User: The target is the bacillithiol system protein YtxJ.

Target sequence: MGFLDIFKTPRDIAKEEIVEVPWHVLGKMDQLDEIVEESKTKPIAIFKHSTRCGISRGVLKLLEKNYNLTDEQLKLYYLDLIQNRDISNEIASRFKVNHESPQMIVIKNGAVVHHDSHHSIEASHLEKFI

Starting minibinder sequence: GKEEFIKRYNEAVEELKSKLSEEEIEKTLYDDFGSSTAEIFLIAMKGDEEKAFEEAEENNPYFIDELEDLVKELKQ

Predicted starting complex, target first:
Amino acid sequence: MGFLDIFKTPRDIAKEEIVEVPWHVLGKMDQLDEIVEESKTKPIAIFKHSTRCGISRGVLKLLEKNYNLTDEQLKLYYLDLIQNRDISNEIASRFKVNHESPQMIVIKNGAVVHHDSHHSIEASHLEKFI
Amino acid sequence: GKEEFIKRYNEAVEELKSKLSEEEIEKTLYDDFGSSTAEIFLIAMKGDEEKAFEEAEENNPYFIDELEDLVKELKQ
């Protein structure tokens, strides 16, 4: 903290705050049952990411840059497709959605109400479900 | 364009087939990249490269990048 920092206003300090995306890691199959149950009281989003896919990496960066929702508004899960092919396949089967990468899936009351893939994934699209 | 698509497709598939069967390629593309990628590969594998190009432009313009990503992964 340098000499000039002593002249900062409370508003200037607030502008320096960084809000991290509230990722919840999806890494166990039985979490899908928890997601169905949680989706009965607030929207759940699952972002499926492939670490082998340049599109998926680019979409992830843009999603994180623009994400502005809280856990209270919507619970956001991250799924690493390469580490969790079994979970990825179960999502496609259980929720009846074609598997794509990257893919954002929104679940309410145990059912998919929305999905985006590739560059149609935008953080702003989640706002209509809160 | 289409000619570049076909050239890159043929080069990538030659590399993939040196290590994997066509069935293994399709399954890996499905698992790692999605159903649209696997479907476009299947169309092209059956010899209809022009239809594969059209499907890629309409439904997954990154199909070739994804094939090349898989080639890169297999060389590690």

Model: All structures and binding outcomes here are computational estimates, not measurements.

User: What happens on changing the binder's aspartate 31 to glutamate and glutamate 73 to aspartate?

Model: Predicted affinity rises, and this variant becomes the parent sequence. Like the aspartate, Glu31 lies against the target's Arg85 and hydrogen-bonds through its backbone to target His99, but it adds a salt bridge to Arg85, probably through its longer reach. Asp73 preserves the packing and salt bridge with target Arg52, which the binder's Leu70 now also contacts. Neither substitution can be credited alone.

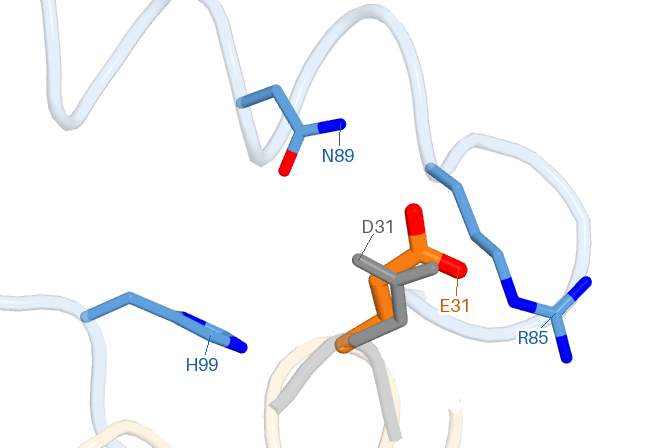
Aspartate 31 to glutamate, with the old side chain in gray, the new one in orange, and target Arg85, Asn89 and His99 in blue. Here and below, any dashes link polar atoms that lie close in one sampled model; the text counts only contacts that most of the models share.

User: What about serine 35 to lysine?

Model: Predicted binding is essentially unchanged, so the parent sequence stays. Lysine retains the backbone-to-backbone hydrogen bond with target His99, but trades serine's side-chain bond to that residue for contact with target Asn98. The loss and gain may offset each other.

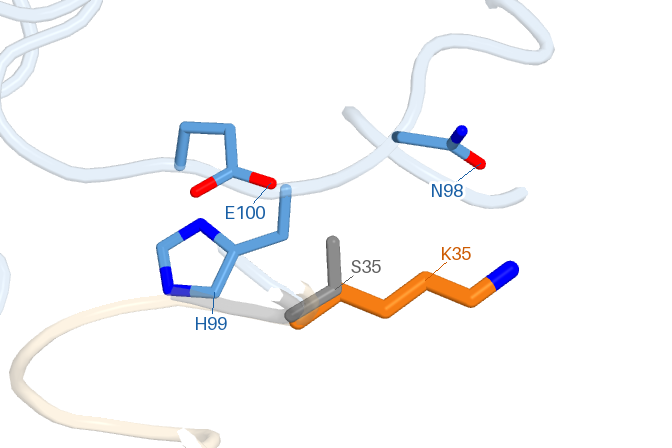
Serine 35 to lysine, beside target Asn98, His99 and Glu100.

User: And aspartate 69 to serine?

Model: Predicted affinity falls sharply. Asp69 hydrogen-bonds to the backbone of target Gly54, which the shorter serine may be unable to reach. The variant cannot be placed reliably on the target, so its contacts are unknown.

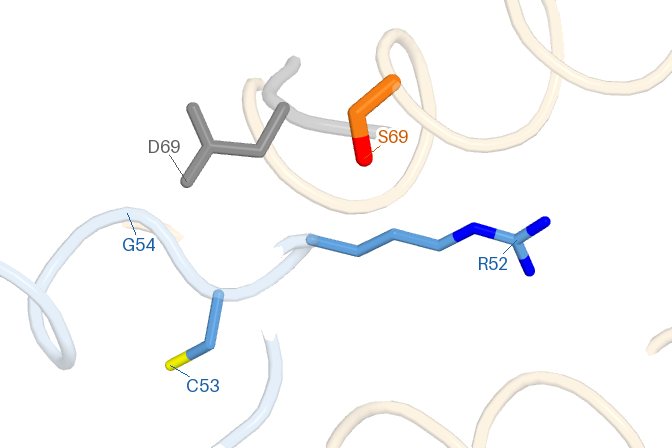
Aspartate 69 to serine, with target Arg52, Cys53 and Gly54.

User: How does aspartate 69 to threonine fare?

Model: It comes out behind the parent sequence in the prediction. Threonine rests against target Arg52, but the bond to Gly54 disappears, as does binder Leu70's contact with Arg52. The new packing apparently cannot replace what the carboxylate provides.

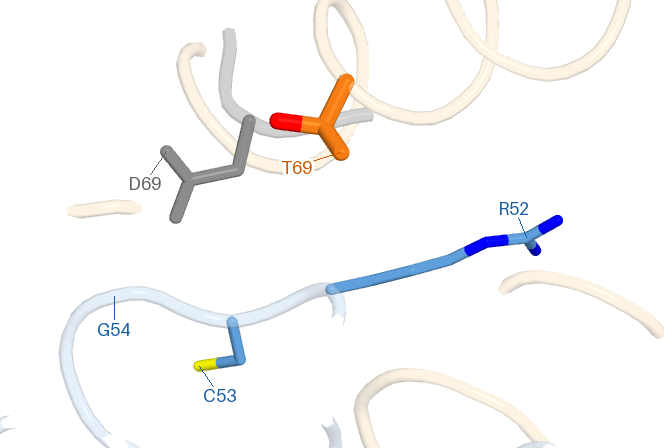
Aspartate 69 to threonine, near target Arg52, Cys53 and Gly54.

User: Suppose asparagine 59 to isoleucine is paired with aspartate 73 to glutamate.

Model: The pair is expected to reduce affinity and is not kept. Neither residue at binder position 59 touches the target consistently. Glu73 maintains the packing and salt bridge with target Arg52, while binder Leu70 loses its contact there. This variant cannot show which substitution is responsible.

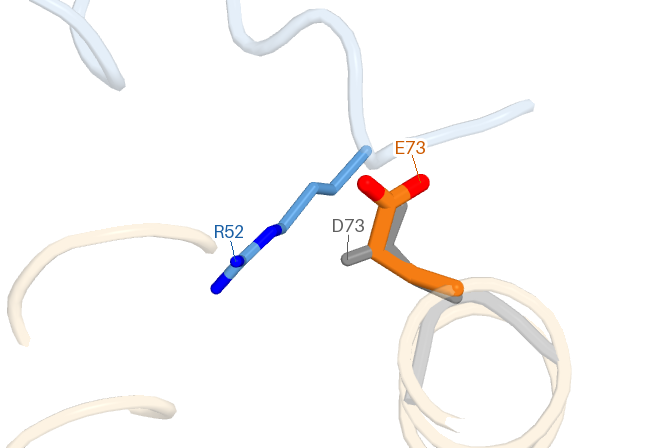
Aspartate 73 to glutamate, beside target Arg52.

User: What does glutamate 66 to arginine do?

Model: It is predicted to weaken binding greatly. Glu66 only grazes the target's Cys53, Ile55, Ser101 and His118, yet with arginine no dependable binding arrangement emerges. A longer, positively charged side chain may fit poorly at this edge of the interface.

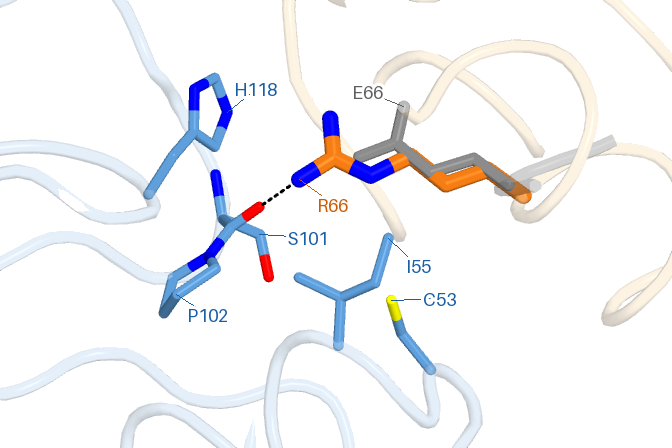
Glutamate 66 to arginine, with target Cys53, Ile55, Ser101 and His118.

User: And leucine 74 to histidine?

Model: Predicted binding is severely reduced. Leu74 has only marginal contact with target Arg52, and the variant's placement is uncertain, so the contacts do not explain the loss. A polar ring might disturb the binder's own packing around this helix.

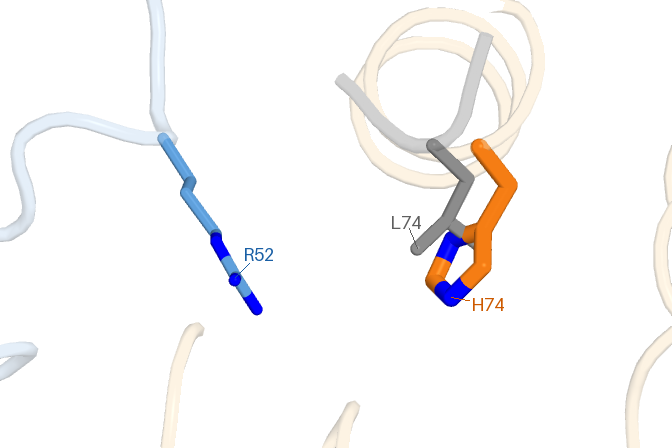
Leucine 74 to histidine, near target Arg52.

User: What follows from serine 36 to asparagine?

Model: This variant comes out far behind in the prediction. Ser36 hydrogen-bonds to target Glu100 through both its backbone and its hydroxyl. Asparagine can also donate hydrogen bonds, but its larger amide probably does not fit that compact geometry. There is no trustworthy model of the new complex to confirm this.

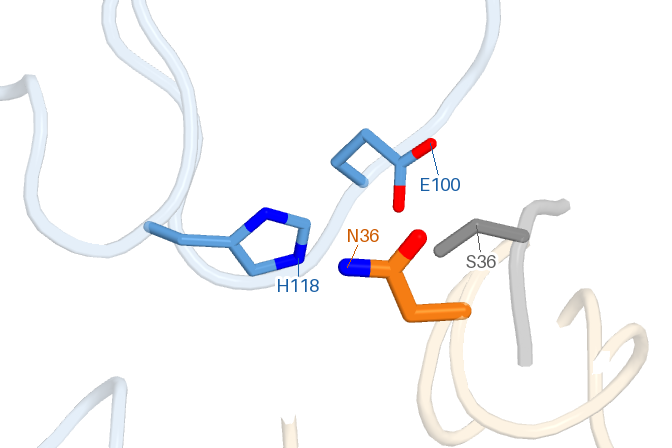
Serine 36 to asparagine, with target Glu100 and His118.

User: How about tyrosine 62 to leucine?

Model: Predicted affinity falls. From a binder loop, Tyr62 lies against the target's Ile55 and His119 and hydrogen-bonds to the histidine. Leucine touches both but cannot form that bond, suggesting that the hydroxyl, the broad aromatic ring or both are useful.

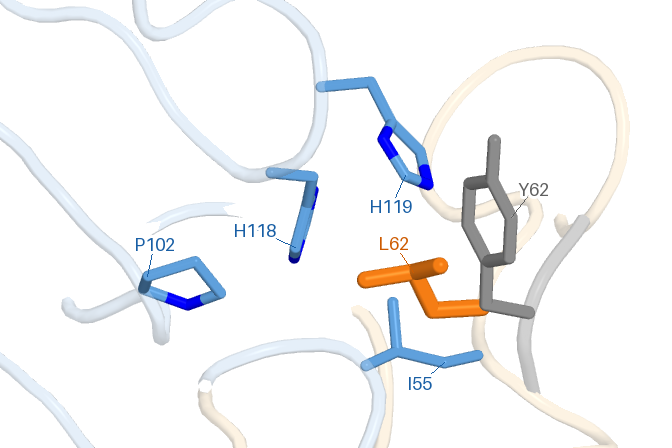
Tyrosine 62 to leucine, beside target Ile55, Pro102, His118 and His119.

User: What happens with asparagine 60 to tyrosine?

Model: Predicted binding is improved, and Tyr60 joins the parent sequence. Asparagine in this binder loop hardly reaches target His118, whereas tyrosine both packs against it and forms a hydrogen bond. The larger ring seems to turn a near miss into a useful contact.

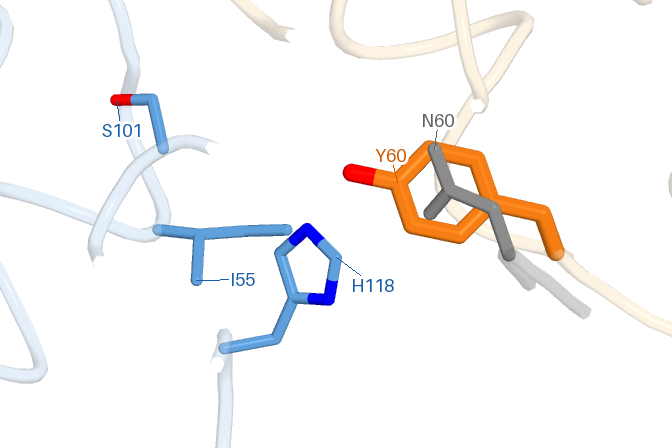
Asparagine 60 to tyrosine, with target Ile55, Ser101 and His118.

User: And glutamate 31 to lysine?

Model: The substitution is expected to reduce affinity substantially. In the parent sequence, Glu31 forms a salt bridge with target Arg85 and hydrogen bonds with target Asn89 and His99. The lysine variant has no reliable docking position, plausibly because its positive charge repels Arg85.

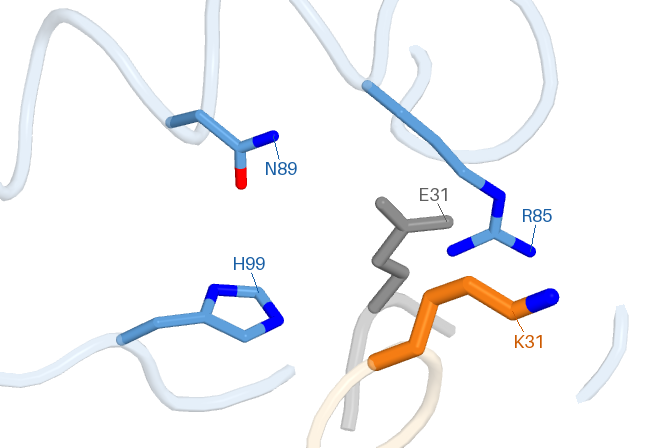
Glutamate 31 to lysine, near target Arg85, Asn89 and His99.

User: What is the effect of aspartate 32 to alanine?

Model: Predicted affinity falls steeply. Asp32 makes salt bridges to the target's Arg52 and Arg85, packs against Arg52 and Ile82, and bonds through its backbone to Ser50. Alanine's contacts cannot be assigned with confidence, but losing the charge that engages both arginines is a likely cause.

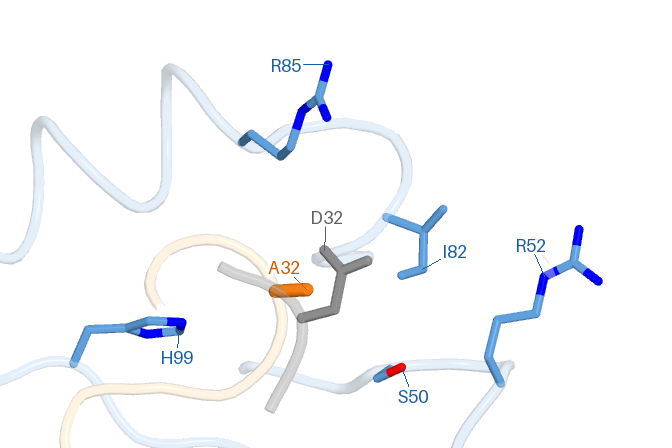
Aspartate 32 to alanine, among target Ser50, Arg52, Ile82 and Arg85.

User: How does glutamate 66 to aspartate compare?

Model: It comes out far ahead in the prediction and becomes the parent sequence. Asp66 still only skims target Cys53 and Ile55, and the faint contact with Ser101 is gone. Binder Tyr60 even loses its hydrogen bond to target His118, so the contacts do not account for the gain. Given the arginine result, a short acidic side chain may simply be easier to accommodate.

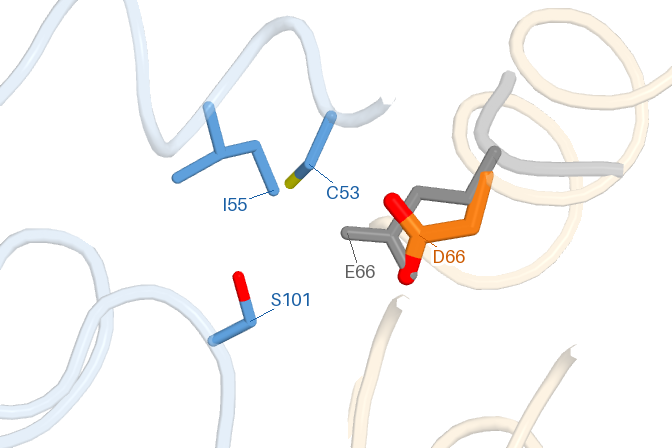
Glutamate 66 to aspartate, with target Cys53, Ile55 and Ser101.

User: What about phenylalanine 33 to leucine?

Model: Predicted binding is greatly reduced. Leucine keeps the backbone bond to target Ser101 and adds one to His118, but loses the ring's packing against Arg52 and Cys53. Binder Asp32 also gives up its bond to target Ser50 and its packing against Arg52 and Ile82. New contacts from binder Asp32, Ser35 and Asp66, to target Ser101, Glu100 and Ile55 respectively, apparently fail to compensate. The ring may help seat its neighbour.

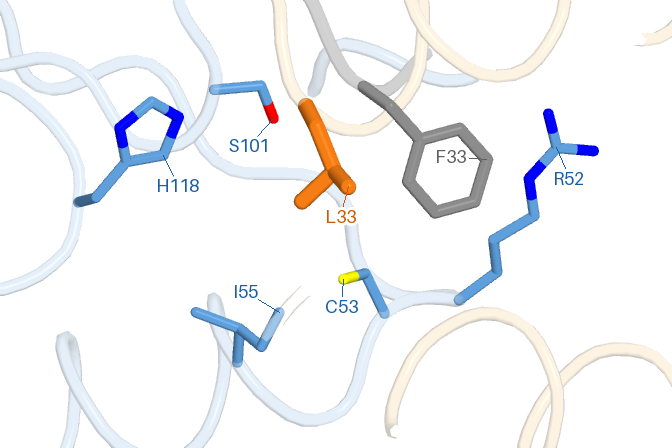
Phenylalanine 33 to leucine, beside target Arg52, Cys53, Ser101 and His118.

User: And threonine 28 to serine together with phenylalanine 33 to isoleucine?

Model: The combination is predicted to weaken binding markedly. Ile33 retains the backbone bond to target Ser101 without packing against Arg52 or Cys53. Binder position 28 loses its slight contact with Arg52, and binder Leu70 its packing there. The missing ring is a reasonable suspect after the leucine variant, although the two substitutions are not separated.

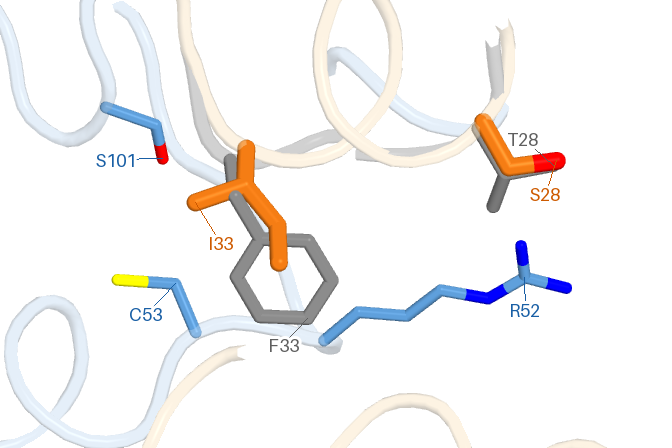
Phenylalanine 33 to isoleucine and threonine 28 to serine, with target Arg52, Cys53 and Ser101.

User: What does aspartate 73 to glutamate do alone?

Model: Predicted affinity stays about level, and the parent sequence keeps Asp73. Either acid packs against target Arg52 and forms a salt bridge, though binder Leu70 loses its Arg52 contact with glutamate. This hints that Glu31 and Ile59 drive the outcomes of their respective pairs, but the surrounding sequence differs here.

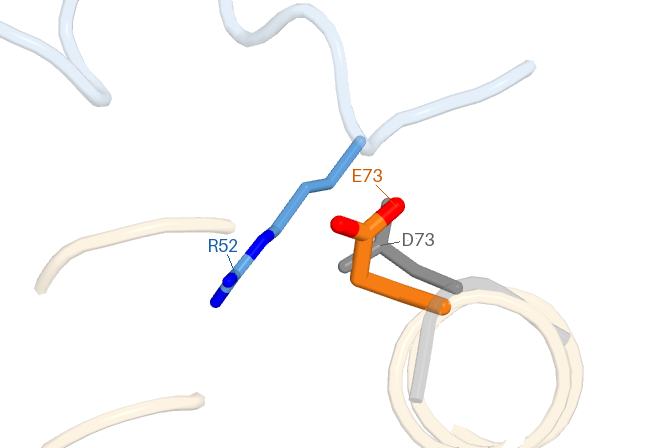
Aspartate 73 to glutamate, next to target Arg52.

User: How about glycine 34 to serine with aspartate 69 to proline?

Model: Together they are expected to reduce affinity drastically. Gly34 sits in a binder loop, brushing target His99, Glu100 and Ser101, where a side chain could cause crowding. Proline removes the carboxylate that bonds to target Gly54 and may distort its helix. The complex cannot be modelled confidently, and either substitution could be responsible.

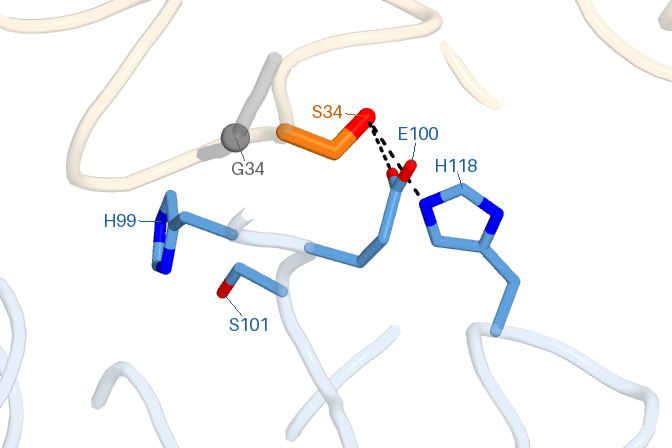
Glycine 34 to serine, near target His99, Glu100 and Ser101.

User: And aspartate 69 to leucine?

Model: It lands far behind in the prediction. Leucine's nonpolar side chain cannot hydrogen-bond to target Gly54 and makes only glancing contact with it and Arg52. As with serine and threonine, this points to a need for aspartate's bond to the target backbone.

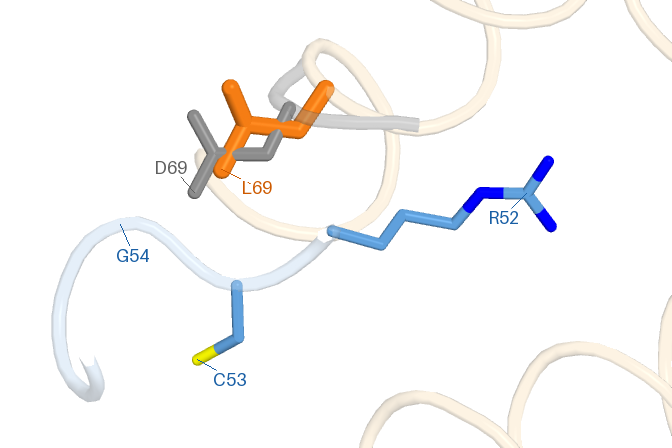
Aspartate 69 to leucine, with target Arg52, Cys53 and Gly54.

User: Which design is best overall?

Model: It combines aspartate 31 to glutamate, asparagine 60 to tyrosine, glutamate 66 to aspartate and glutamate 73 to aspartate. Its predicted binding is far stronger than the starting design's, and its interface is modelled with confidence.

Final sequence: GKEEFIKRYNEAVEELKSKLSEEEIEKTLYEDFGSSTAEIFLIAMKGDEEKAFEEAEENYPYFIDDLEDLVKDLKQ

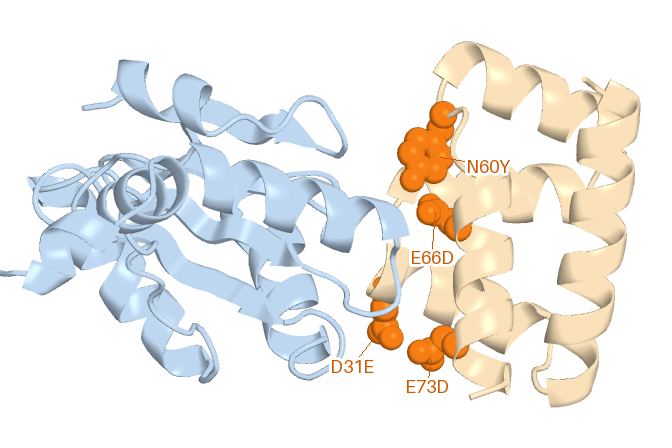
The final complex, with the target in pale blue, the binder in pale orange and side chains that differ from the start as orange spheres.

User: What does this target want from a binder?

Model: The predictions favor acidic side chains facing the target's Arg52 and Arg85: glutamate at binder position 31, aspartate at 32 to engage both arginines, and either acid at 73. They also favor binder Asp69 for bonding to the backbone of target Gly54, and the small Ser36 for holding target Glu100. The binder's backbone at positions 30, 31 and 35 engages target His99, with serine or lysine tolerated at 35.

Aromatic binder residues are preferred for packing: Phe33 against target Arg52 and Cys53, Tyr60 against His118, and Tyr62 against Ile55 and His119. Neither tyrosine keeps its hydrogen bond in the final model, so their rings may matter most. Binder position 66 does best as aspartate, despite little direct contact.

The predictions argue against positive charge at binder positions 31 and 66, aliphatic replacements at 33 and 62, asparagine at 36, and removal of Asp32 or Asp69. They also favor keeping Leu74 over histidine, even though it scarcely meets the target.